Interviewer: What chemical problem does this site pose?

Designer: It is two surfaces in one. A greasy helical patch of alanine, leucine, isoleucine and methionine wants to be covered, while an asparagine and two arginines beside it want polar or charged partners. A binder has to serve both at once.

Interviewer: The target is an NlpC/P60 domain-containing protein, and the binder is a nanobody, numbered sequentially along its chain. Here are the starting sequences.

Target: MLAAVAKTDAADAKPAAVQADDQAASPADTITDLRKALIALAMNLRDVRYVRGGHSPTTGFDCSGFVRYVFAHAIGVQLPTNSASQFLAGLKVKRADMKPGDLVFFHTSGRRQRITHVGIYISNGRFIHAPTYGKTVQISSLDEAYWAKRFVGAKRPEGMLALAGHNG

Starting binder: QVQLQESGGGLVQSGGSLRLSCAASRNISSFSSMGWYRQAPGNQRELVASILSSGVTDYVDSVKGRFTISRDIAENTVYLQMNSLNPEDTAVYYCKGQIEIGGDYDDYWGKGTQVTVSS

Designer: Both the structures and the outcomes are computed: a model's judgement of the predicted interface, not an assay, decides whether a variant counts as better or worse. In the starting model, binder L52 covers target A37, A40 and L41, binder Y105 covers target I39 and M43, and binder D104 and D107 form salt bridges with target R126 and R46. Several binder side chains, including S33, K96 and Q98, hydrogen-bond to target N44.

Interviewer: Begin with K96E, in CDR3. Does it disrupt the binder's association with the target?

Designer: Yes, association is predicted to be badly disrupted. K96 hydrogen-bonds to target N44 and sits near R46, a like charge. An acid there might look attractive, but the model finds no reliable placement for E96, so no new contacts can be read. Losing the lysine's bond to N44 may be part of the cost. The starting design remains the reference.

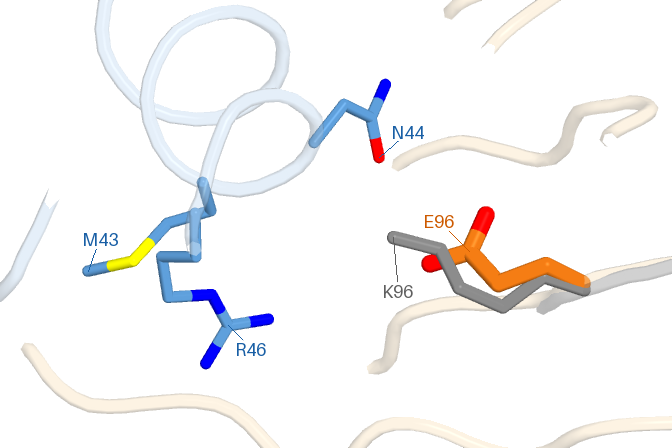
K96E beside target M43, N44 and R46, laid onto the earlier pose, with the old side chain gray, the new one orange and the target blue. Each close-up shows one of several predicted models, with close polar atoms joined by dashes; the text counts only contacts that most of the models share.

Interviewer: Next, S33R+S54K+Y105K, one swap in each CDR. Does the binder hold onto the target any differently?

Designer: Yes, it is predicted to lose hold by a wide margin. S33 bonds to target N44, Y105 covers I39 and M43, and S54 has no steady contact. The new side chains have no dependable pose. Three added positive charges near a greasy patch and an arginine probably suit this site poorly, but the swaps can't be judged separately. The reference stands.

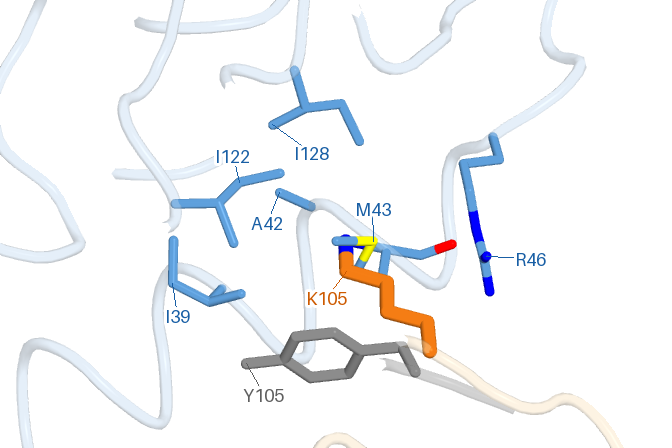
Y105K, from the triple variant, laid onto the earlier pose near target I39, M43, R46 and I122.

Interviewer: Back to position 96, with K96R. Is it likely to make the binder stickier toward the target?

Designer: No, it is predicted to be less sticky, though the drop is smaller than with K96E. The positive charge is kept, but R96 has no trustworthy pose, so its contacts with N44 and R46 are unknown. Arginine's larger size may be the difficulty. K96 stays in the reference.

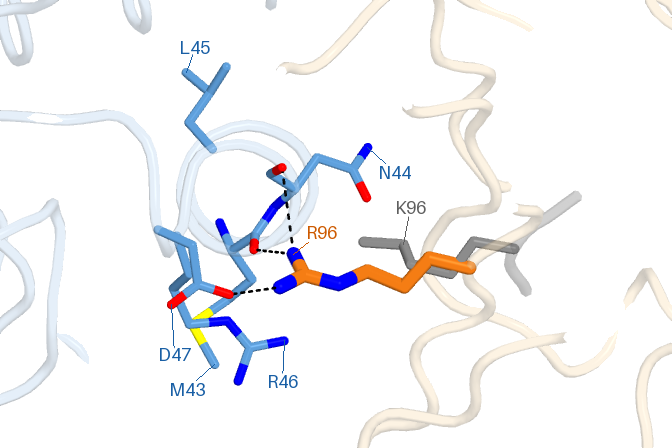
K96R near target M43, N44, L45 and R46.

Interviewer: Give me a call on S32D+S33G+L52Y: keep, cut, or indifferent?

Designer: Cut; binding is predicted to worsen greatly. S32 only grazes target A40, S33 bonds to N44, and L52 in CDR2 covers A37, A40 and L41. The variant removes the serine's side chain at 33 and puts a bulkier, more polar one on the greasy patch at 52. Either could hurt, but without a confident pose the blame can't be divided. The reference is unchanged.

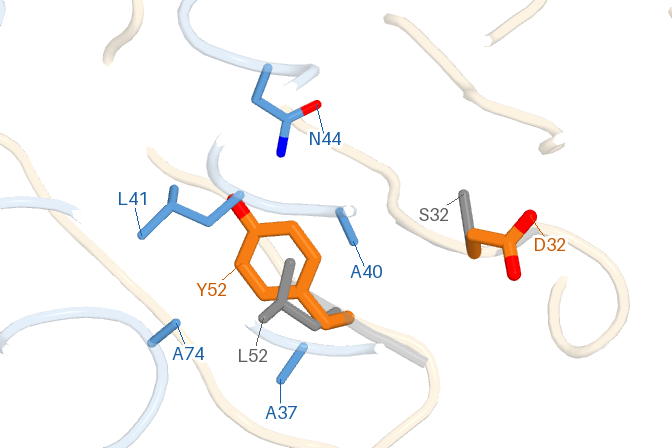
L52Y and S32D, laid onto the earlier pose around target A37, A40, L41 and N44.

Interviewer: Now Y105F, in CDR3. Summarise the binding consequence for the target.

Designer: Enhanced binding, by prediction. Y105 covers target I39 and M43; F105 keeps both and adds I122. A less polar ring plausibly suits these greasy neighbours. F105 is carried into the reference.

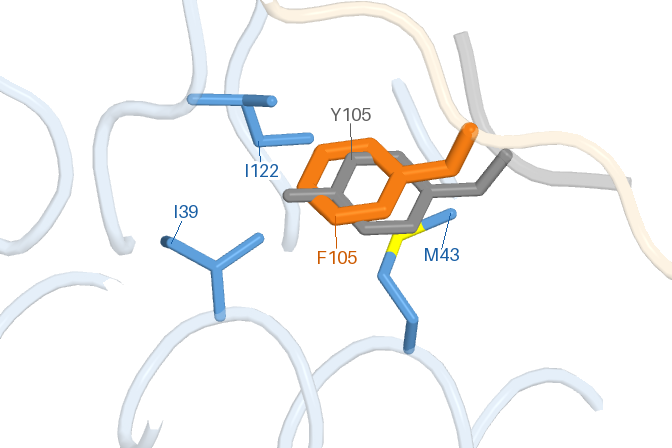
Y105F against target I39, M43 and I122.

Interviewer: Assess whether L52F, in CDR2, damages binding to the target.

Designer: It does; binding is predicted to suffer severely. L52 lies on target A37, A40 and A74. Phenylalanine is also greasy, so greasiness alone evidently isn't enough, and its larger ring may be too big here. The new pose is too uncertain to confirm that. L52 stays.

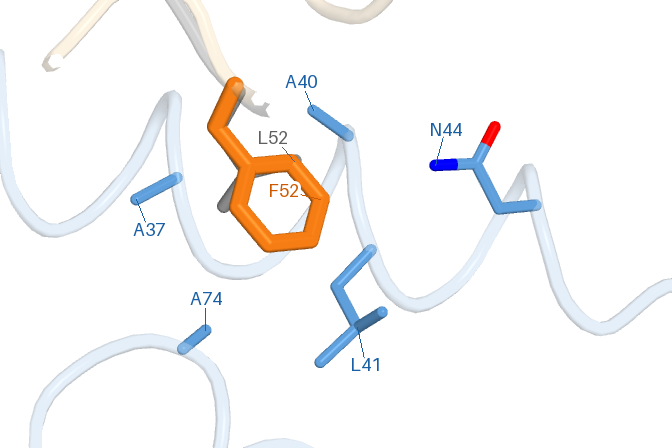
L52F laid onto the earlier pose near target A37, A40, L41 and A74.

Interviewer: What about S33A, in CDR1? Does it disrupt the association?

Designer: Yes, association is predicted to be disrupted, clearly though not drastically. S33 hydrogen-bonds to target N44, which alanine's side chain cannot do. A33 instead rests on target L88, in a different overall pose, so the lost bond may be only part of the story. The reference keeps S33.

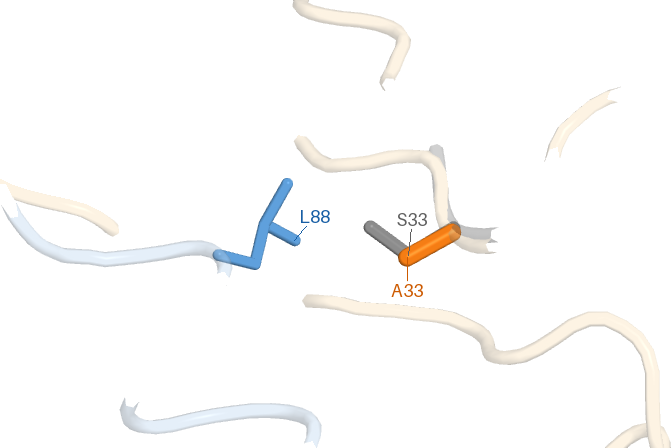
S33A beside target L88, with the old binder laid onto the new pose.

Interviewer: If we swap in S54N, in CDR2, does the binder hold on any differently?

Designer: Yes, it is predicted to hold on better. S54 has no steady contact with the target, and N54 makes only a glancing one with A37. The longer side chain may reach a little further, but so slight a contact doesn't fully explain the gain. N54 joins F105 in the reference.

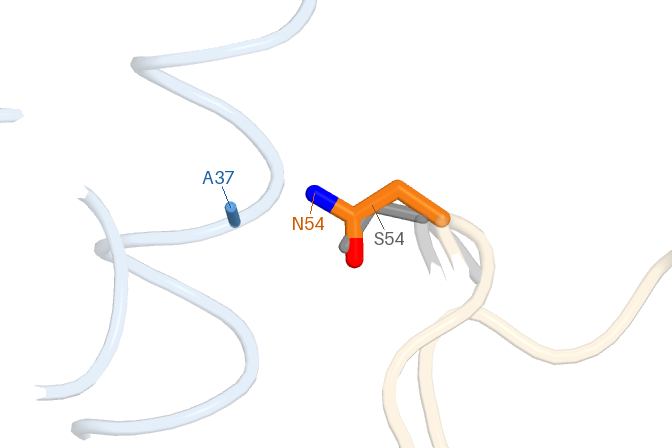
S54N near target A37.

Interviewer: G103T, in CDR3. Is it likely to make the binder stickier?

Designer: No, it is likely much less sticky, according to the model. This one is a warning against counting contacts. G103's backbone bonds to target S123 and R126, and T103 keeps both bonds, touches S123 with its side chain and adds a hydrogen bond to N124. The listed contacts don't explain the loss. G103 stays.

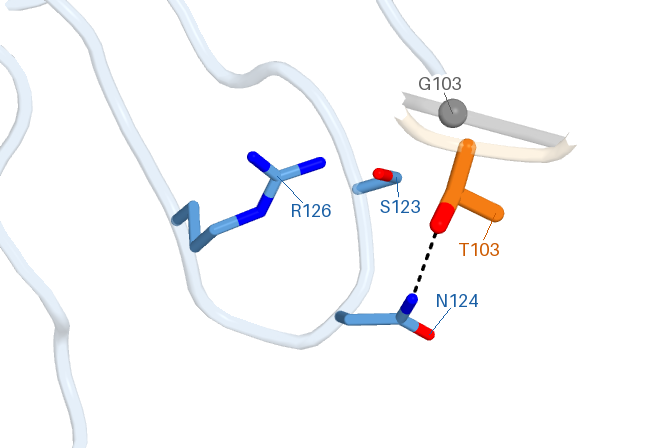
G103T near target S123, N124 and R126, with the old binder laid onto the new pose.

Interviewer: Give me a call on S32W, in CDR1: keep, cut, or indifferent?

Designer: Cut; binding is predicted to worsen greatly. S32 just brushes target A40. Tryptophan is far larger, and its bulk is the likely problem, although no firm pose shows where it would go. The reference keeps S32.

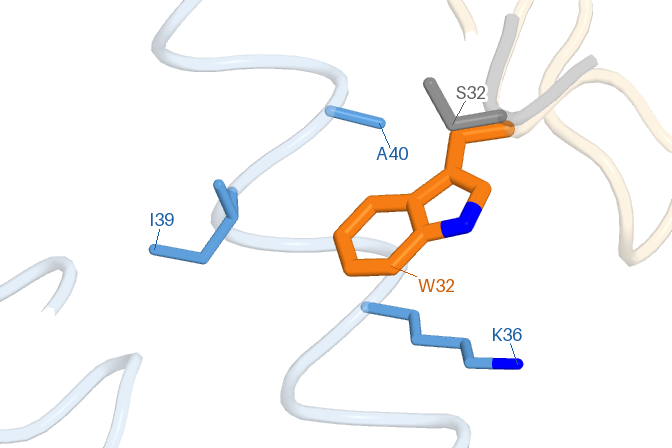
S32W near target K36, I39 and A40.

Interviewer: Summarise the binding consequence of Q98L, in CDR3.

Designer: Enhanced binding, again by prediction. Q98 hydrogen-bonds to target N44; L98 gives that up and covers M43 instead. A greasy side chain against methionine is a sensible match, and S33 and K96 can still serve N44. L98 joins F105 and N54 in the reference.

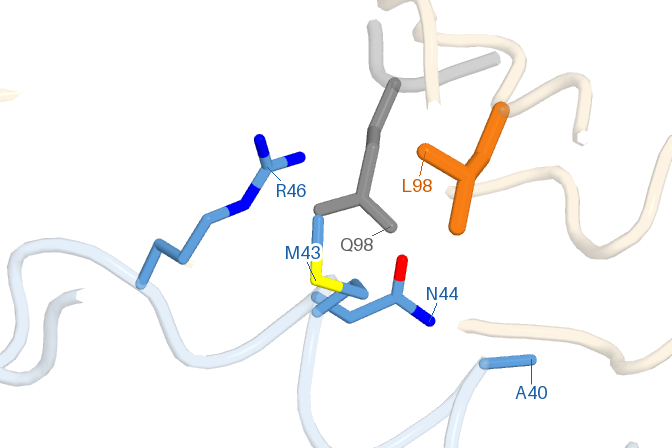
Q98L near target A40, M43, N44 and R46.

Interviewer: Then N54T+L98F+D107S, one swap in CDR2 and two in CDR3. Does the variant damage binding?

Designer: It does; binding is predicted to suffer severely. N54 grazes target A37, L98 covers M43, and D107 forms a salt bridge with R46. Serine has no charge to offer that arginine, which is a plausible cost, but the three swaps arrive together and no reliable pose separates them. All three positions stay as they are.

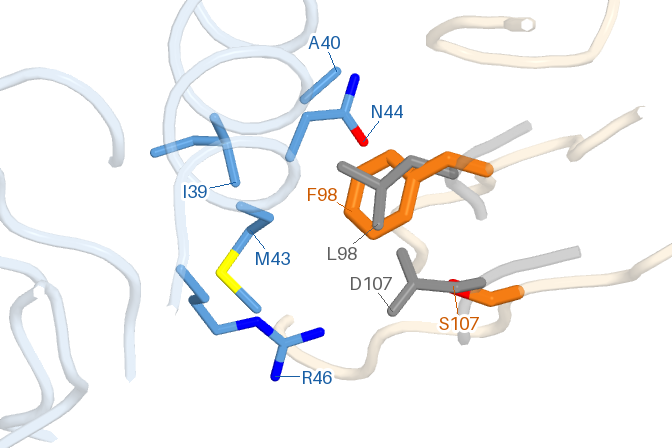
L98F and D107S near target A40, M43, N44 and R46.

Interviewer: Now S33A+F105Y+D106Y, which revisits two positions. Does it disrupt the association?

Designer: No, association is predicted to be promoted. A33 loses the serine's bond and only skims target A40 and N44. Y105 keeps I39, M43 and I122, while position 106 has no steady contact before or after. The pose shifts, so that binder L47 now covers target L45 and binder S50 hydrogen-bonds to N44. That new bond may make up for the one lost at 33. Credit belongs to the trio, since no variant isolates its parts in this setting. The reference now carries A33, N54, L98, Y105 and Y106.

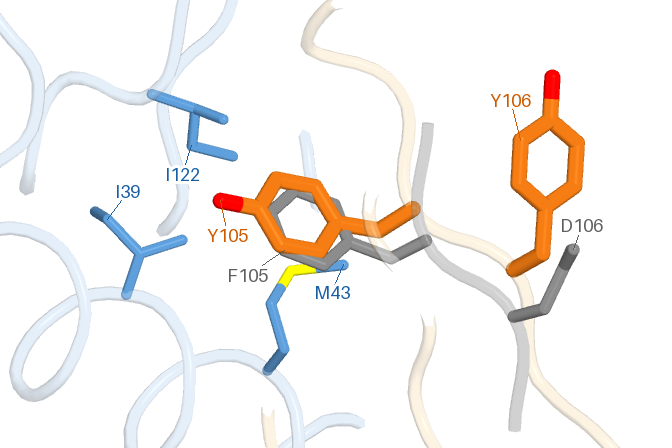
F105Y and D106Y near target I39, M43 and I122.

Interviewer: If we swap in Y59R, in CDR2, does the binder hold on any differently?

Designer: Not really; it is predicted to be about the same. Y59 lightly touches target Y69, and R59 does too, adding a faint touch on A11 as the pose shifts. Contacts this weak probably carry little. Y59 stays.

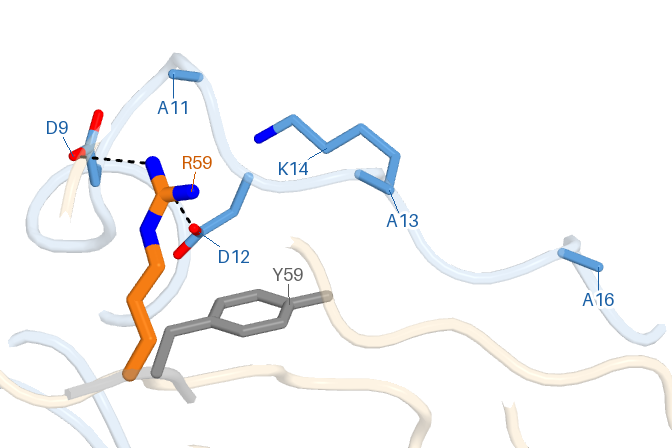
Y59R near target D9, A11, D12 and K14.

Interviewer: L52I keeps CDR2 greasy at that position. Is it likely to make the binder stickier?

Designer: No, it is likely much less sticky, on the model's view. I52 still covers target A37, A40 and L41 but loses A74, and in the shifted pose binder L47 no longer covers L45. Isoleucine is about as greasy as leucine, so the difference probably lies in shape. L52 stays.

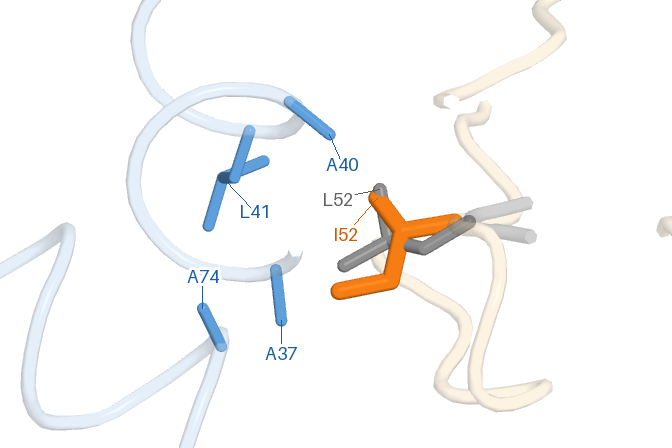
L52I near target A37, A40, L41 and A74.

Interviewer: Give me a call on G102F, in CDR3: keep, cut, or indifferent?

Designer: Indifferent; binding is predicted to be flat. G102 and F102 each make only a slight touch on target N124, and the pose shifts a little. The large new ring finds no real partner, which fits the lack of change. G102 stays.

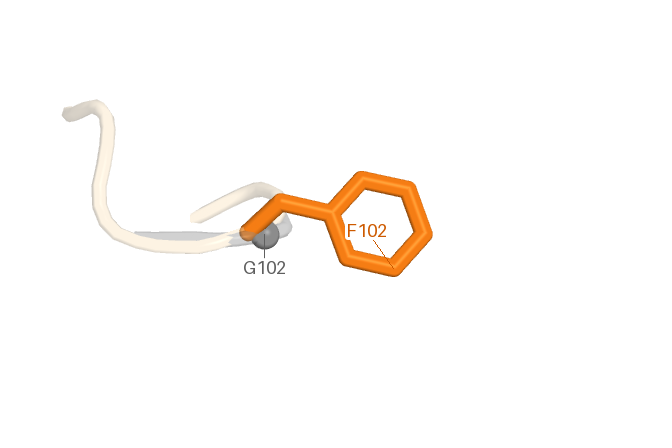
G102F, with no target residue close enough to be drawn.

Interviewer: So where does the reference end up?

Designer: With S33A, S54N, Q98L and D106Y relative to the start; position 105 has gone to phenylalanine and back to tyrosine. This is the best design overall, predicted to be far better than the start, with a confident modelled interface. Whether it really binds is unknown.

Final binder: QVQLQESGGGLVQSGGSLRLSCAASRNISSFSAMGWYRQAPGNQRELVASILSNGVTDYVDSVKGRFTISRDIAENTVYLQMNSLNPEDTAVYYCKGLIEIGGDYYDYWGKGTQVTVSS

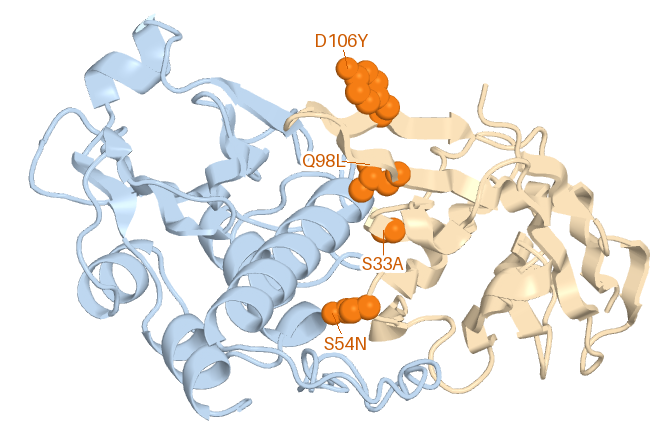
The whole final complex, with the target pale blue, the binder pale orange and the side chains that differ from the start as orange spheres.

Interviewer: What does this target want from a binder?

Designer: The predictions favor leucine at 52 over the helix patch around A37, A40, L41 and A74: isoleucine and phenylalanine both fare far worse alone, and tyrosine does in company. Position 105 wants an aromatic ring against I39, M43 and I122; phenylalanine and tyrosine both appear in improved designs, while lysine appears only in a failing trio. At 98, leucine over M43 is favored above glutamine.

The polar side matters too. Lysine at 96, bonded to N44, is favored over arginine and glutamate. Aspartates at 104 and 107 pair with R126 and R46; the first is never varied, and the second is lost only alongside other swaps, so their importance is inferred. Serine at 33 depends on context: its loss hurts alone but is tolerated in the improved trio.

Avoid tryptophan at 32 and threonine at 103, even though the latter adds contacts. Asparagine at 54 helps modestly in contact terms, while 59 and 102 look like places where change buys little.